Fitting a nanobody to a DUF5348 protein

This site poses a problem of mixed chemistry. Aromatic rings lie among acidic and hydroxyl groups across helices, strands and loops, so a binder must cover greasy surfaces while finding partners for the polar groups it buries. The target is a DUF5348 domain-containing protein from Clostridium porci, possibly a single domain of it.

Target: MEVQKALTELTFFKKEIEEEILKLQELTYTKDERFLYSNITFIKSDLEYIAESIDYLNKPIVQTGYLHTEDGHIYIDDFLLQAGDCIEVFIDNEWVSVDIFYVRGQLQAEFLTSHLEEGTIPSRIRMTTEEFSLRQ

Starting nanobody: QVQLVESGGALVQPGGSLRLSCAASGFLRFATKERWYRQAPGKEREWVAGMNVKAGLISYEDSVKGRFTISRDDARNTVYLQMNSLKPEDTAVYYCNVGDFITYWGQGTQVTVSS

This is the structural model for those sequences.
């Protein structure tokens, strides 16, 4: 199966996941059912996380380029990053997700501190159209 | 709704130790990234330590390297921050943050280091 088709099928399946999540919001239980209730609550949270991960993967890539720093700011080419951004970087022949965060008043990228200055790391960011419009 | 609950914050003398805990209610055995942040009064929330369990990566900001240790107990679904050789500069509200693409925050636990 082609991976894009798999994502499309998972996206349809997400609707069923969301329906089940709604059914799990109003559980009742007795004292003797606490173990079962707790584990169903764990499953519900895992399903929520899966649904949100599928949503992330469906976001369009709105910027591709090279990650670099300038005057304490981090960019993908001309696109200014913010603390809390989740980006994807290409290292060791793999795309991996990394976060942007503050350390001592400066923005940094997770695991990449020694290489940001050279601009050698291919990078990209995914956003919905609405998210991207708020960054223009 | 996913809930993270931090605990273990206290008042401690310089040079002391604390262990912070972050317990997830009903959540996130599939997440691979777990982090601790801190926020001192009047400052931005700042990253302290992070762990990517799938990639086998752990990292620390420079000022806590060798003093702080992030770890995870899968059986208890709990993330820890062991803090040794505490300094007044470590005074902050400490937050855990868990998730890969979408992340969740706890409410924070206060750590105060003073004589």
């Amino acid at each position: 199966m082609e991976v894009q088709k798999a994502l499309t099928e998972l996206t349809f399946f997400k609707k069923e996941i969301e329906e089940e999540i709604l059914k799990l919001q109003e559980l009742t239980y007795t004292k003797d059912e606490r173990f079962l209730y707790s584990n169903i609550t764990f499953i519900k949270s895992d399903l929520e996380y899966i649904a949100e991960s599928i949503d992330y993967l469906n976001k369009p890539i709105v910027q591709t380029g090279y990650l670099h720093t300038e005057d304490g700011h981090i960019y993908i080419d001309d696109f200014l990053l913010q603390a809390g951004d989740c980006i994807e970087v290409f290292i060791d022949n793999e795309w991996v997700s990394v976060d942007i965060f503050y350390v001592r008043g400066q923005l940094q990228a997770e695991f990449l501190t020694s290489h940001l200055e050279e601009g050698t790391i291919p990078s990209r960011i995914r956003m919905t159209t609405e998210e991207f419009s708020l960054r223009q | 709704q996913v809930q993270l609950v931090e605990s273990g914050g206290a008042l401690v003398q310089p040079g002391g130790s604390l262990r912070l805990s972050c317990a997830a209610s009903g959540f996130l055995r599939f997440a691979t990234k777990e982090r601790w942040y801190r926020q001192a009064p009047g400052k931005e929330r700042e990253w302290v330590a992070g762990m990517n369990v799938k990639a086998g990566l752990i990292s620390y900001e420079d000022s806590v390297k060798g003093r702080f240790t992030i770890s995870r107990d899968d059986a208890r679904n709990t993330v820890y921050l062991q803090m040794n050789s505490l300094k007044p500069e470590d005074t902050a509200v400490y937050y855990c943050n868990v998730g890969d693409f979408i992340t969740y925050w706890g409410q924070g636990t206060q750590v105060t280091v003073s004589s």

All structures and binding effects here are computed from a model's assessment of the interface, and none is measured. Numbering runs sequentially along each chain rather than by an antibody convention. Every replacement is in the binder and is judged against the current lead, initially the starting nanobody.

Round 1. What follows from Arg29→Ile, Leu57→Val, Gly99→Met and Ile102→Leu? Arg29 grazes target Phe42 and Asp46, Leu57 rests on target Phe111, Gly99 skims target Tyr49, and Ile102 meets target Glu52. Prediction: The modelled interface deteriorates sharply, with no reliable placement of the binder. Methionine may crowd a spot where glycine fits, but the replacements cannot be separated.

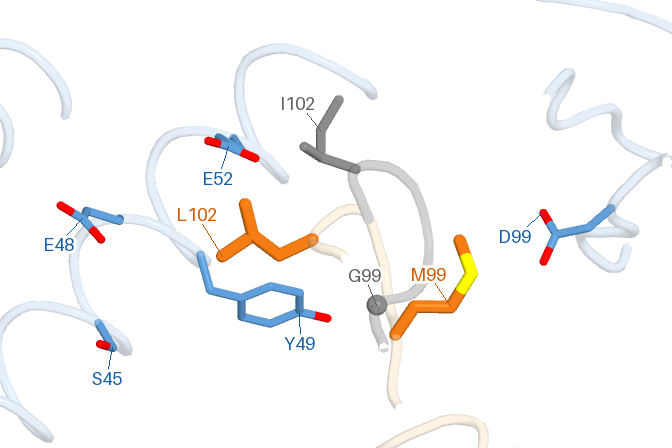
Ile102→Leu and Gly99→Met near target Tyr49 and Glu52, with old side chains gray, new ones orange and target residues blue. Only one of the repeated predictions is pictured each time, with dashes for its possible hydrogen bonds; the discussion ignores those that don't recur across predictions.

Round 2. How does CDR3 respond to Gly99→Val and Asp100→Leu? Gly99 lightly touches target Tyr49, while Asp100 lies against that residue and hydrogen-bonds to it. Prediction: Binding is expected to be much weaker, and the pose becomes uncertain. Lost polar bonding or reduced backbone freedom could be responsible.

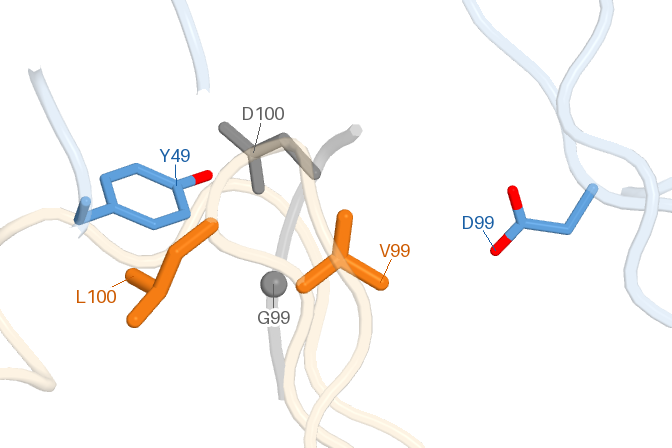
Asp100→Leu and Gly99→Val overlaid on the earlier pose, with target Tyr49 and Asp99.

Round 3. What about Leu28→Lys, Phe30→Tyr, Gly99→Glu and Asp100→Leu? Leu28, Gly99 and Asp100 gather around target Tyr49, and Phe30 leans on target Asp46. Prediction: The modelled interface deteriorates greatly, leaving no trustworthy pose. Changing so much around the target's Tyr49 may unseat the binder from this helix.

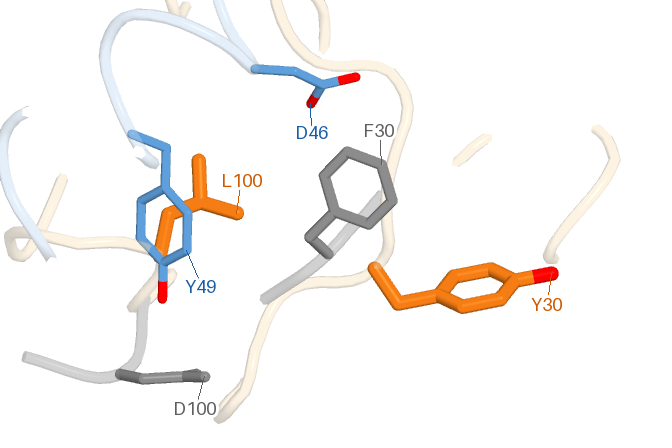
Asp100→Leu and Phe30→Tyr overlaid on the earlier pose, with target Asp46 and Tyr49.

Round 4. What do Gly26→Lys, Lys33→Ser, Asn52→Met and Ile102→Asn do? Gly26's backbone bonds to target Ser45, and Lys33 bonds to target Ser97 and pairs with target Asp99 and Glu110. Asn52 contacts target Phe111, and Ile102 target Glu52. Prediction: The variant is predicted to bind more weakly, without a settled pose. Serine cannot replace lysine's salt bridges, which is one plausible cause.

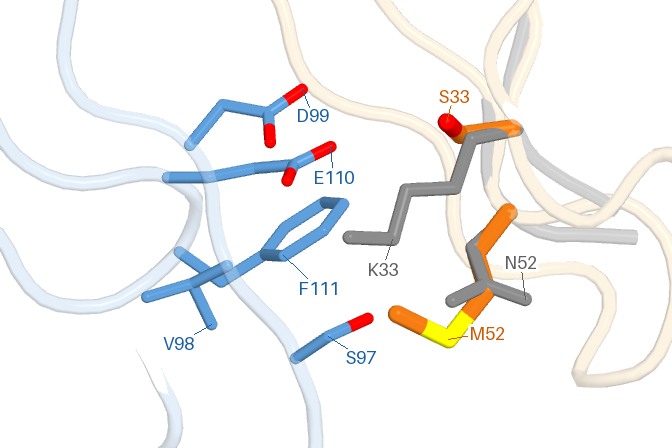
Lys33→Ser and Asn52→Met overlaid on the earlier pose, with target Ser97, Asp99, Glu110 and Phe111.

Round 5. How do Ser59→Asp and Ile102→Lys fare? Ser59 sits against target Phe111, and Ile102 against target Glu52. Prediction: The modelled interface improves, and this becomes the current lead. Both contacts persist. Asp59 adds hydrogen bonds to target Thr113 and the backbone of target Leu112, while Lys102 forms a salt bridge with target Glu52. Better polar pairing at either position could explain the gain.

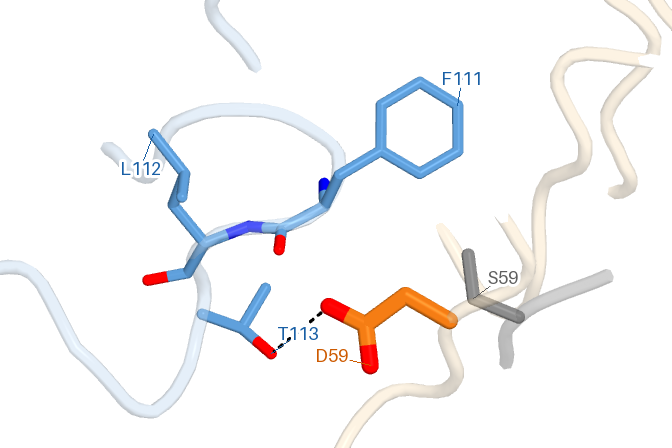
Ser59→Asp beside target Phe111, Leu112 and Thr113.

Round 6. What comes of Phe27→Ile, Gly50→Ala, Asn52→Gly and Leu57→Lys? Phe27 brushes target Asp46 and Gly50 brushes target Phe111. Asn52 and Leu57 lie against that ring, with Leu57 also reaching target Ile91. Prediction: Computed binding is about unchanged, so the lead stays. Ile27 meets target Phe42, Ala50 meets target Glu110 and Phe111, and Lys57 trades target Ile91 for a salt bridge with target Asp92. Gly52 largely loses the ring, so gains and losses may cancel.

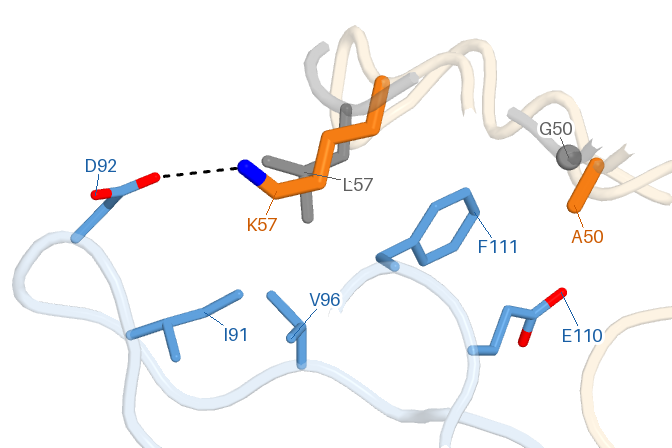
Leu57→Lys and Gly50→Ala with target Ile91, Asp92, Glu110 and Phe111.

Round 7. What is the effect of Phe27→Gln, Leu28→Phe, Gly50→Lys and Asp100→Glu? Phe27 and Gly50 skim target Asp46 and Phe111, respectively. Leu28 touches target Tyr49, to which Asp100 hydrogen-bonds. Prediction: Far weaker binding is predicted, with no dependable pose. Charge is preserved at position 100, so the extra length there or added bulk at 28 and 50 may be the trouble.

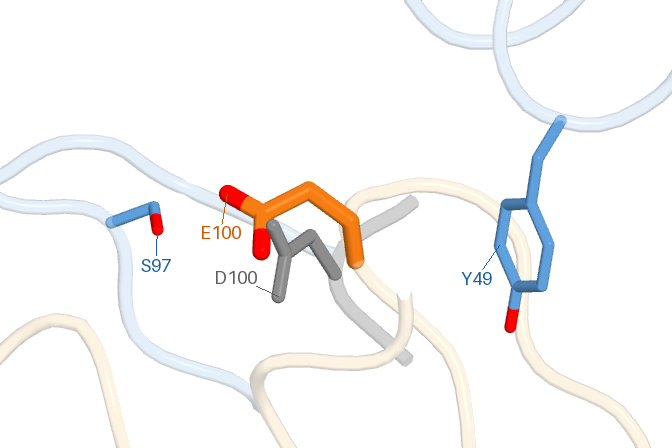
Asp100→Glu with target Tyr49 and Ser97.

Round 8. Do Asn52→His and Lys54→Ser alter the fit of CDR2? Asn52 touches target Phe111, and Lys54 has no consistent partner. Prediction: The modelled interface holds roughly level, and neither replacement is kept. His52 touches the same ring and Ser54 remains unengaged, which fits the lack of change.

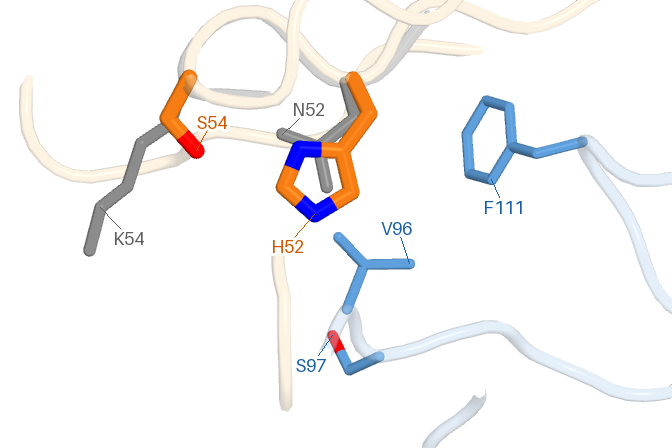
Asn52→His and Lys54→Ser near target Val96, Ser97 and Phe111.

Round 9. What happens with Arg29→Lys, Arg35→Lys, Asn52→His and Phe101→Tyr? In the current lead, Arg29 pairs with target Asp46, and Arg35 with target Asp99 and Glu110. Asn52 contacts target Phe111, and Phe101 rests on target Ser53 and Tyr56. Prediction: This variant is predicted to bind much more tightly and becomes the current lead. Lys29 disengages, but Lys35 keeps its salt bridges and reaches target Phe111. His52 adds a hydrogen bond to the backbone of target Ser97, and Tyr101 extends to target Cys86. The binder's Tyr37 now bonds to target Glu110, perhaps because lysine leaves more room than arginine. The credit belongs to the set, particularly as His52 brings no evident gain in round 8.

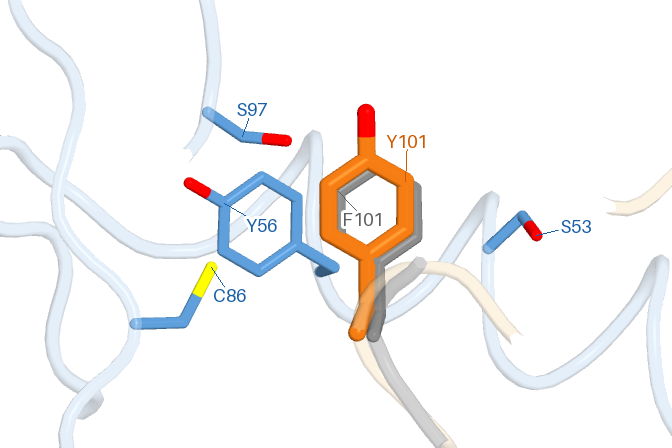
Phe101→Tyr among target Ser53, Tyr56, Cys86 and Ser97.

Round 10. Where do Phe27→His and Asp59→Ile take the design? Phe27 lies against target Asp46, and Asp59 now simply lies against target Phe111. Prediction: The modelled interface deteriorates markedly. Both contacts survive, and His27 even adds a backbone hydrogen bond to target Asp46, so the contacts do not explain the drop.

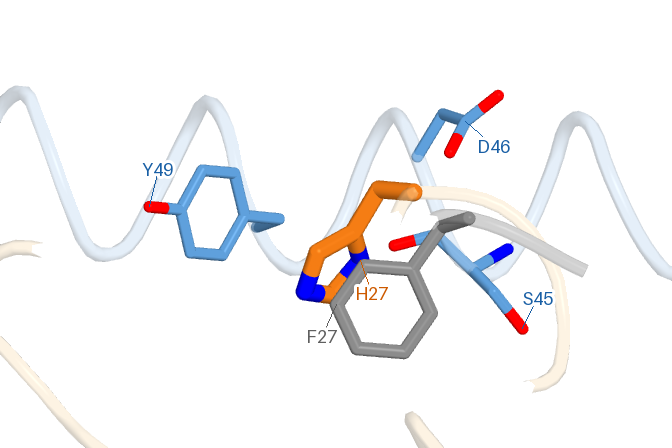
Phe27→His near target Ser45, Asp46 and Tyr49.

Round 11. What if Asp59→Ser and Tyr101→Phe restore the starting residues? Asp59 touches target Phe111, and Tyr101 spans target Ser53, Tyr56 and Cys86. Prediction: Expected binding weakens. Ser59 keeps its contact, but the binder's Phe101 exchanges target Cys86 for Ser97, and its Tyr37 loosens against target Glu110. The tyrosine hydroxyl, the aspartate or both probably contribute to the lead's fit.

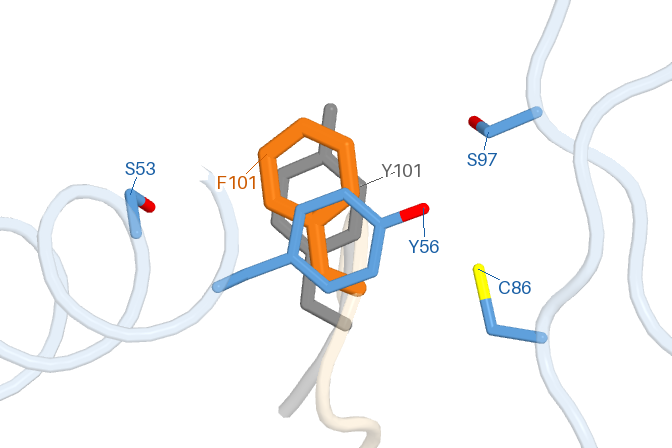
Tyr101→Phe with target Ser53, Tyr56, Cys86 and Ser97.

Round 12. How do Glu34→Met and Lys35→Arg combine with Asp59→Ser and Tyr101→Phe? Glu34 has no stable partner, while Lys35 bridges target Asp99 and Glu110 and touches target Phe111. Asp59 also meets that ring, and Tyr101 meets target Ser53, Tyr56 and Cys86. Prediction: The modelled interface deteriorates steeply. Met34 finds no partner, and position 101 loses target Cys86. Arg35 retains the salt bridges but loses the ring, and the binder's Tyr37 separates from target Glu110 and Phe101. Arginine may disturb this cluster, although Met34 could also deepen the decline beyond round 11.

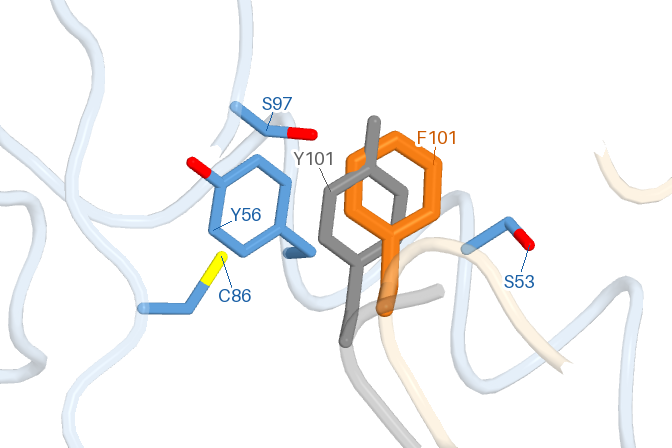
Tyr101→Phe beside target Ser53, Tyr56, Cys86 and Ser97.

Round 13. What results from Lys35→Arg with Met51→Arg? Lys35 engages target Asp99, Glu110 and Phe111, whereas Met51 only grazes the last. Prediction: The design is predicted to bind more weakly. Arg51 remains marginal, Arg35 again loses target Phe111, and the binder's Tyr37 again releases target Glu110. The repetition suggests that side-chain shape at 35 matters as well as charge, though Arg51 may share the cost.

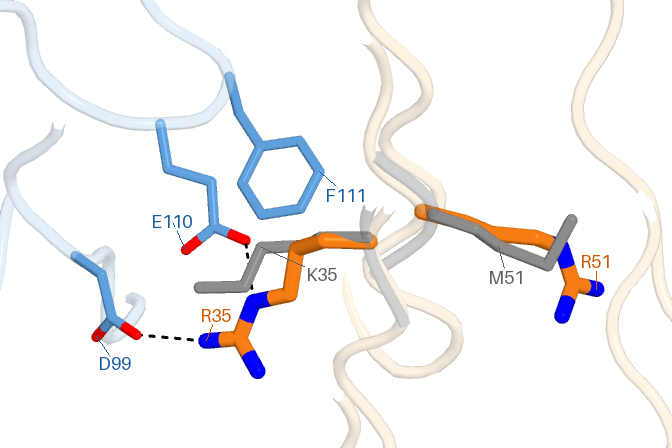
Lys35→Arg and Met51→Arg near target Asp99, Glu110 and Phe111.

Round 14. What about Leu57→Ile, Asp59→Asn, Asp100→Gln and Tyr101→Arg? Leu57 and Asp59 touch target Phe111, Asp100's backbone bonds to target Tyr49, and Tyr101 covers target Ser53, Tyr56 and Cys86. Prediction: The modelled interface deteriorates. Ile57 and Asn59 stay on target Phe111, with Asn59 also bonding to its backbone. Gln100 still touches target Tyr49 but loses the hydrogen bond, and Arg101 merely brushes target Glu52. Vacating the aromatic ring's seat is a likely cost.

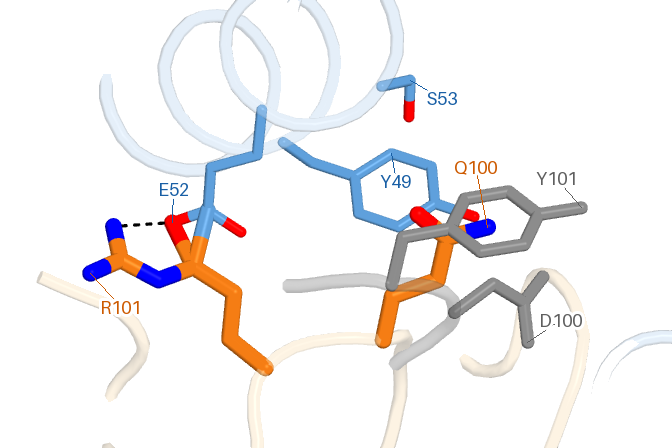
Tyr101→Arg and Asp100→Gln with target Tyr49, Glu52 and Ser53, the old binder overlaid on the new pose.

Round 15. How do His52→Asp and Leu57→Phe perform? Both old residues contact target Phe111, and His52 bonds to the backbone of target Ser97. Prediction: Computed binding falls a long way. Phe57 spreads onto target Ile91 and Val96, but Asp52 loses the backbone bond. The binder's Lys33 loses its salt bridge to target Asp99, and its Lys35 and Tyr37 lose their bonds to target Glu110. A new carboxylate near these acids may upset the charge network.

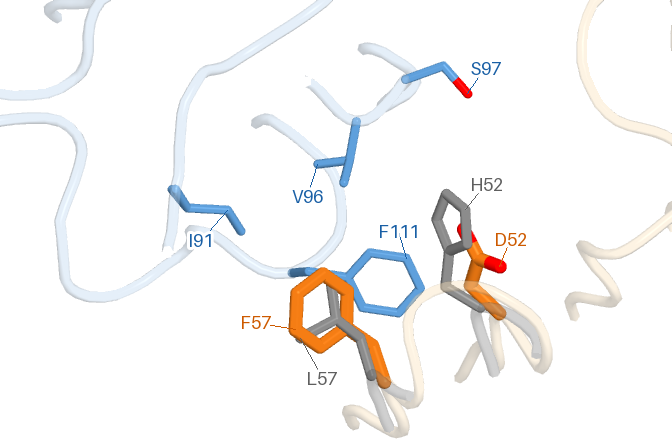
Leu57→Phe and His52→Asp with target Ile91, Val96, Ser97 and Phe111.

Round 16. What do His52→Tyr and Asp59→Tyr bring? Both old residues flank target Phe111, with His52 also bonding to the backbone of target Ser97. Prediction: The modelled interface deteriorates substantially. Both tyrosines touch target Phe111, but Tyr52 bonds to target Glu110 instead of Ser97. The binder's Tyr37, Arg45 and Ala55 lose packing contacts, suggesting that the larger rings displace the surrounding surface.

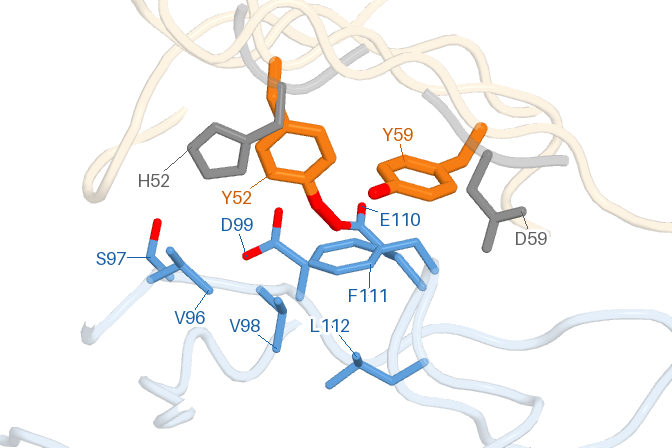
His52→Tyr and Asp59→Tyr near target Ser97, Glu110, Phe111 and Leu112.

Round 17. What follows Gly26→Ile, Phe27→Asn, Lys33→Leu and Gly50→Met? Gly26 and Gly50 skim target Phe42 and Phe111, respectively, and Phe27 meets target Asp46. Lys33 bonds to target Ser97 and Asp99. Prediction: Much weaker binding is expected, and no credible pose emerges. As in round 4, losing the lysine's charge may hurt, though filling the glycine positions could too.

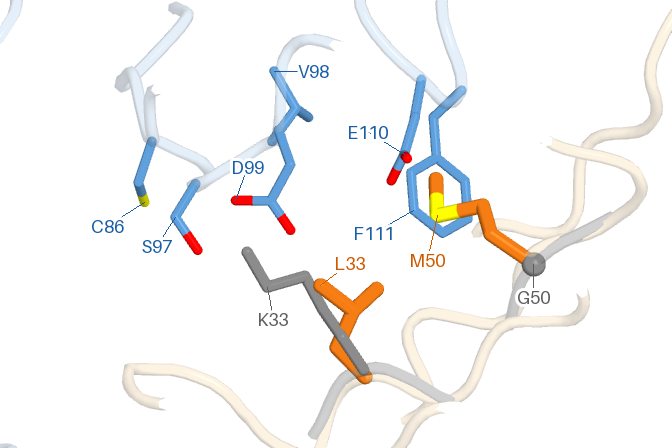
Lys33→Leu and Gly50→Met overlaid on the earlier pose, with target Ser97, Asp99, Glu110 and Phe111.

Round 18. How does the lead respond to Phe27→Ser, Leu57→Pro, Asp100→Tyr and Tyr101→Met? The old residues contact, in order, target Asp46, Phe111, Tyr49 and the Ser53, Tyr56 and Cys86 patch. Prediction: The modelled interface deteriorates severely, and the binder's placement is unclear. Proline may distort CDR2 while the other replacements disturb the helical contacts, but none is isolated.

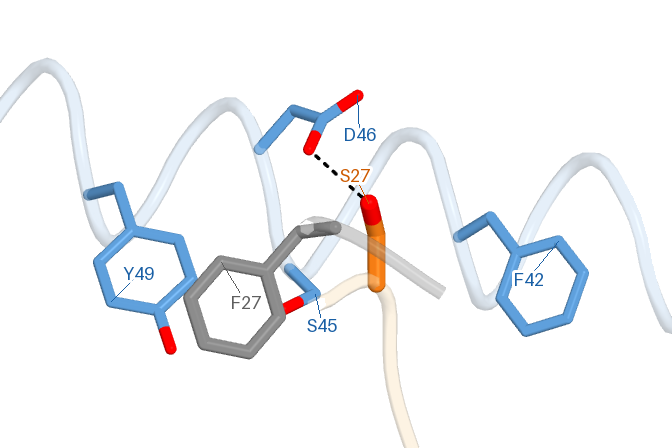
Phe27→Ser near target Phe42, Ser45, Asp46 and Tyr49.

The best design overall comes from round 9 and carries Arg29→Lys, Arg35→Lys, Asn52→His, Ser59→Asp, Phe101→Tyr and Ile102→Lys. It is predicted to bind far more tightly than the start, although confidence in its interface is only moderate.

Final nanobody: QVQLVESGGALVQPGGSLRLSCAASGFLKFATKEKWYRQAPGKEREWVAGMHVKAGLIDYEDSVKGRFTISRDDARNTVYLQMNSLKPEDTAVYYCNVGDYKTYWGQGTQVTVSS

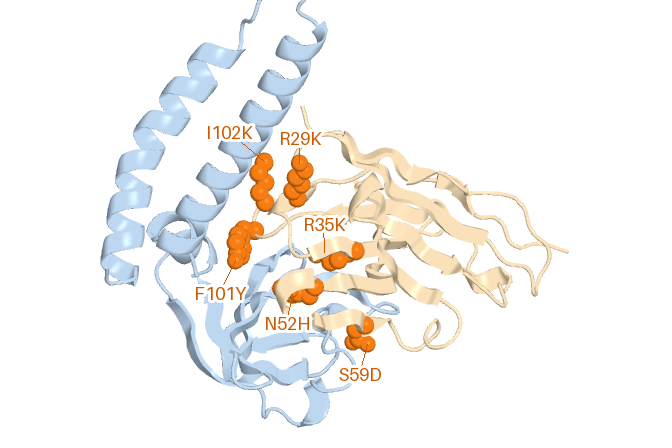
The final complex, with the target pale blue, the binder pale orange and side chains that differ from the start as orange spheres.

The predictions favor lysines at binder positions 33 and 35 facing target Asp99 and Glu110, with the binder's Tyr37 also bonding to that glutamate. Around target Phe111, they favor moderately sized side chains: His52, which reaches the backbone of target Ser97, together with Leu57 and Asp59. On the helical side, they favor Asp100 at target Tyr49, Tyr101 against target Ser53, Tyr56 and Cys86, and Lys102 beside target Glu52. Framework residues 44 to 47, never varied, hold the target's stretch from Phe101 to Gly105.

The predictions disfavor variants that remove the charge at binder position 33, restore arginine at 35, put aspartate or tyrosine at 52, or replace Gly99 or Asp100. Because replacements always come in groups, these preferences are inferences. Taken together, they favor preserving the polar network around the target's acids over adding bulk or extra contacts.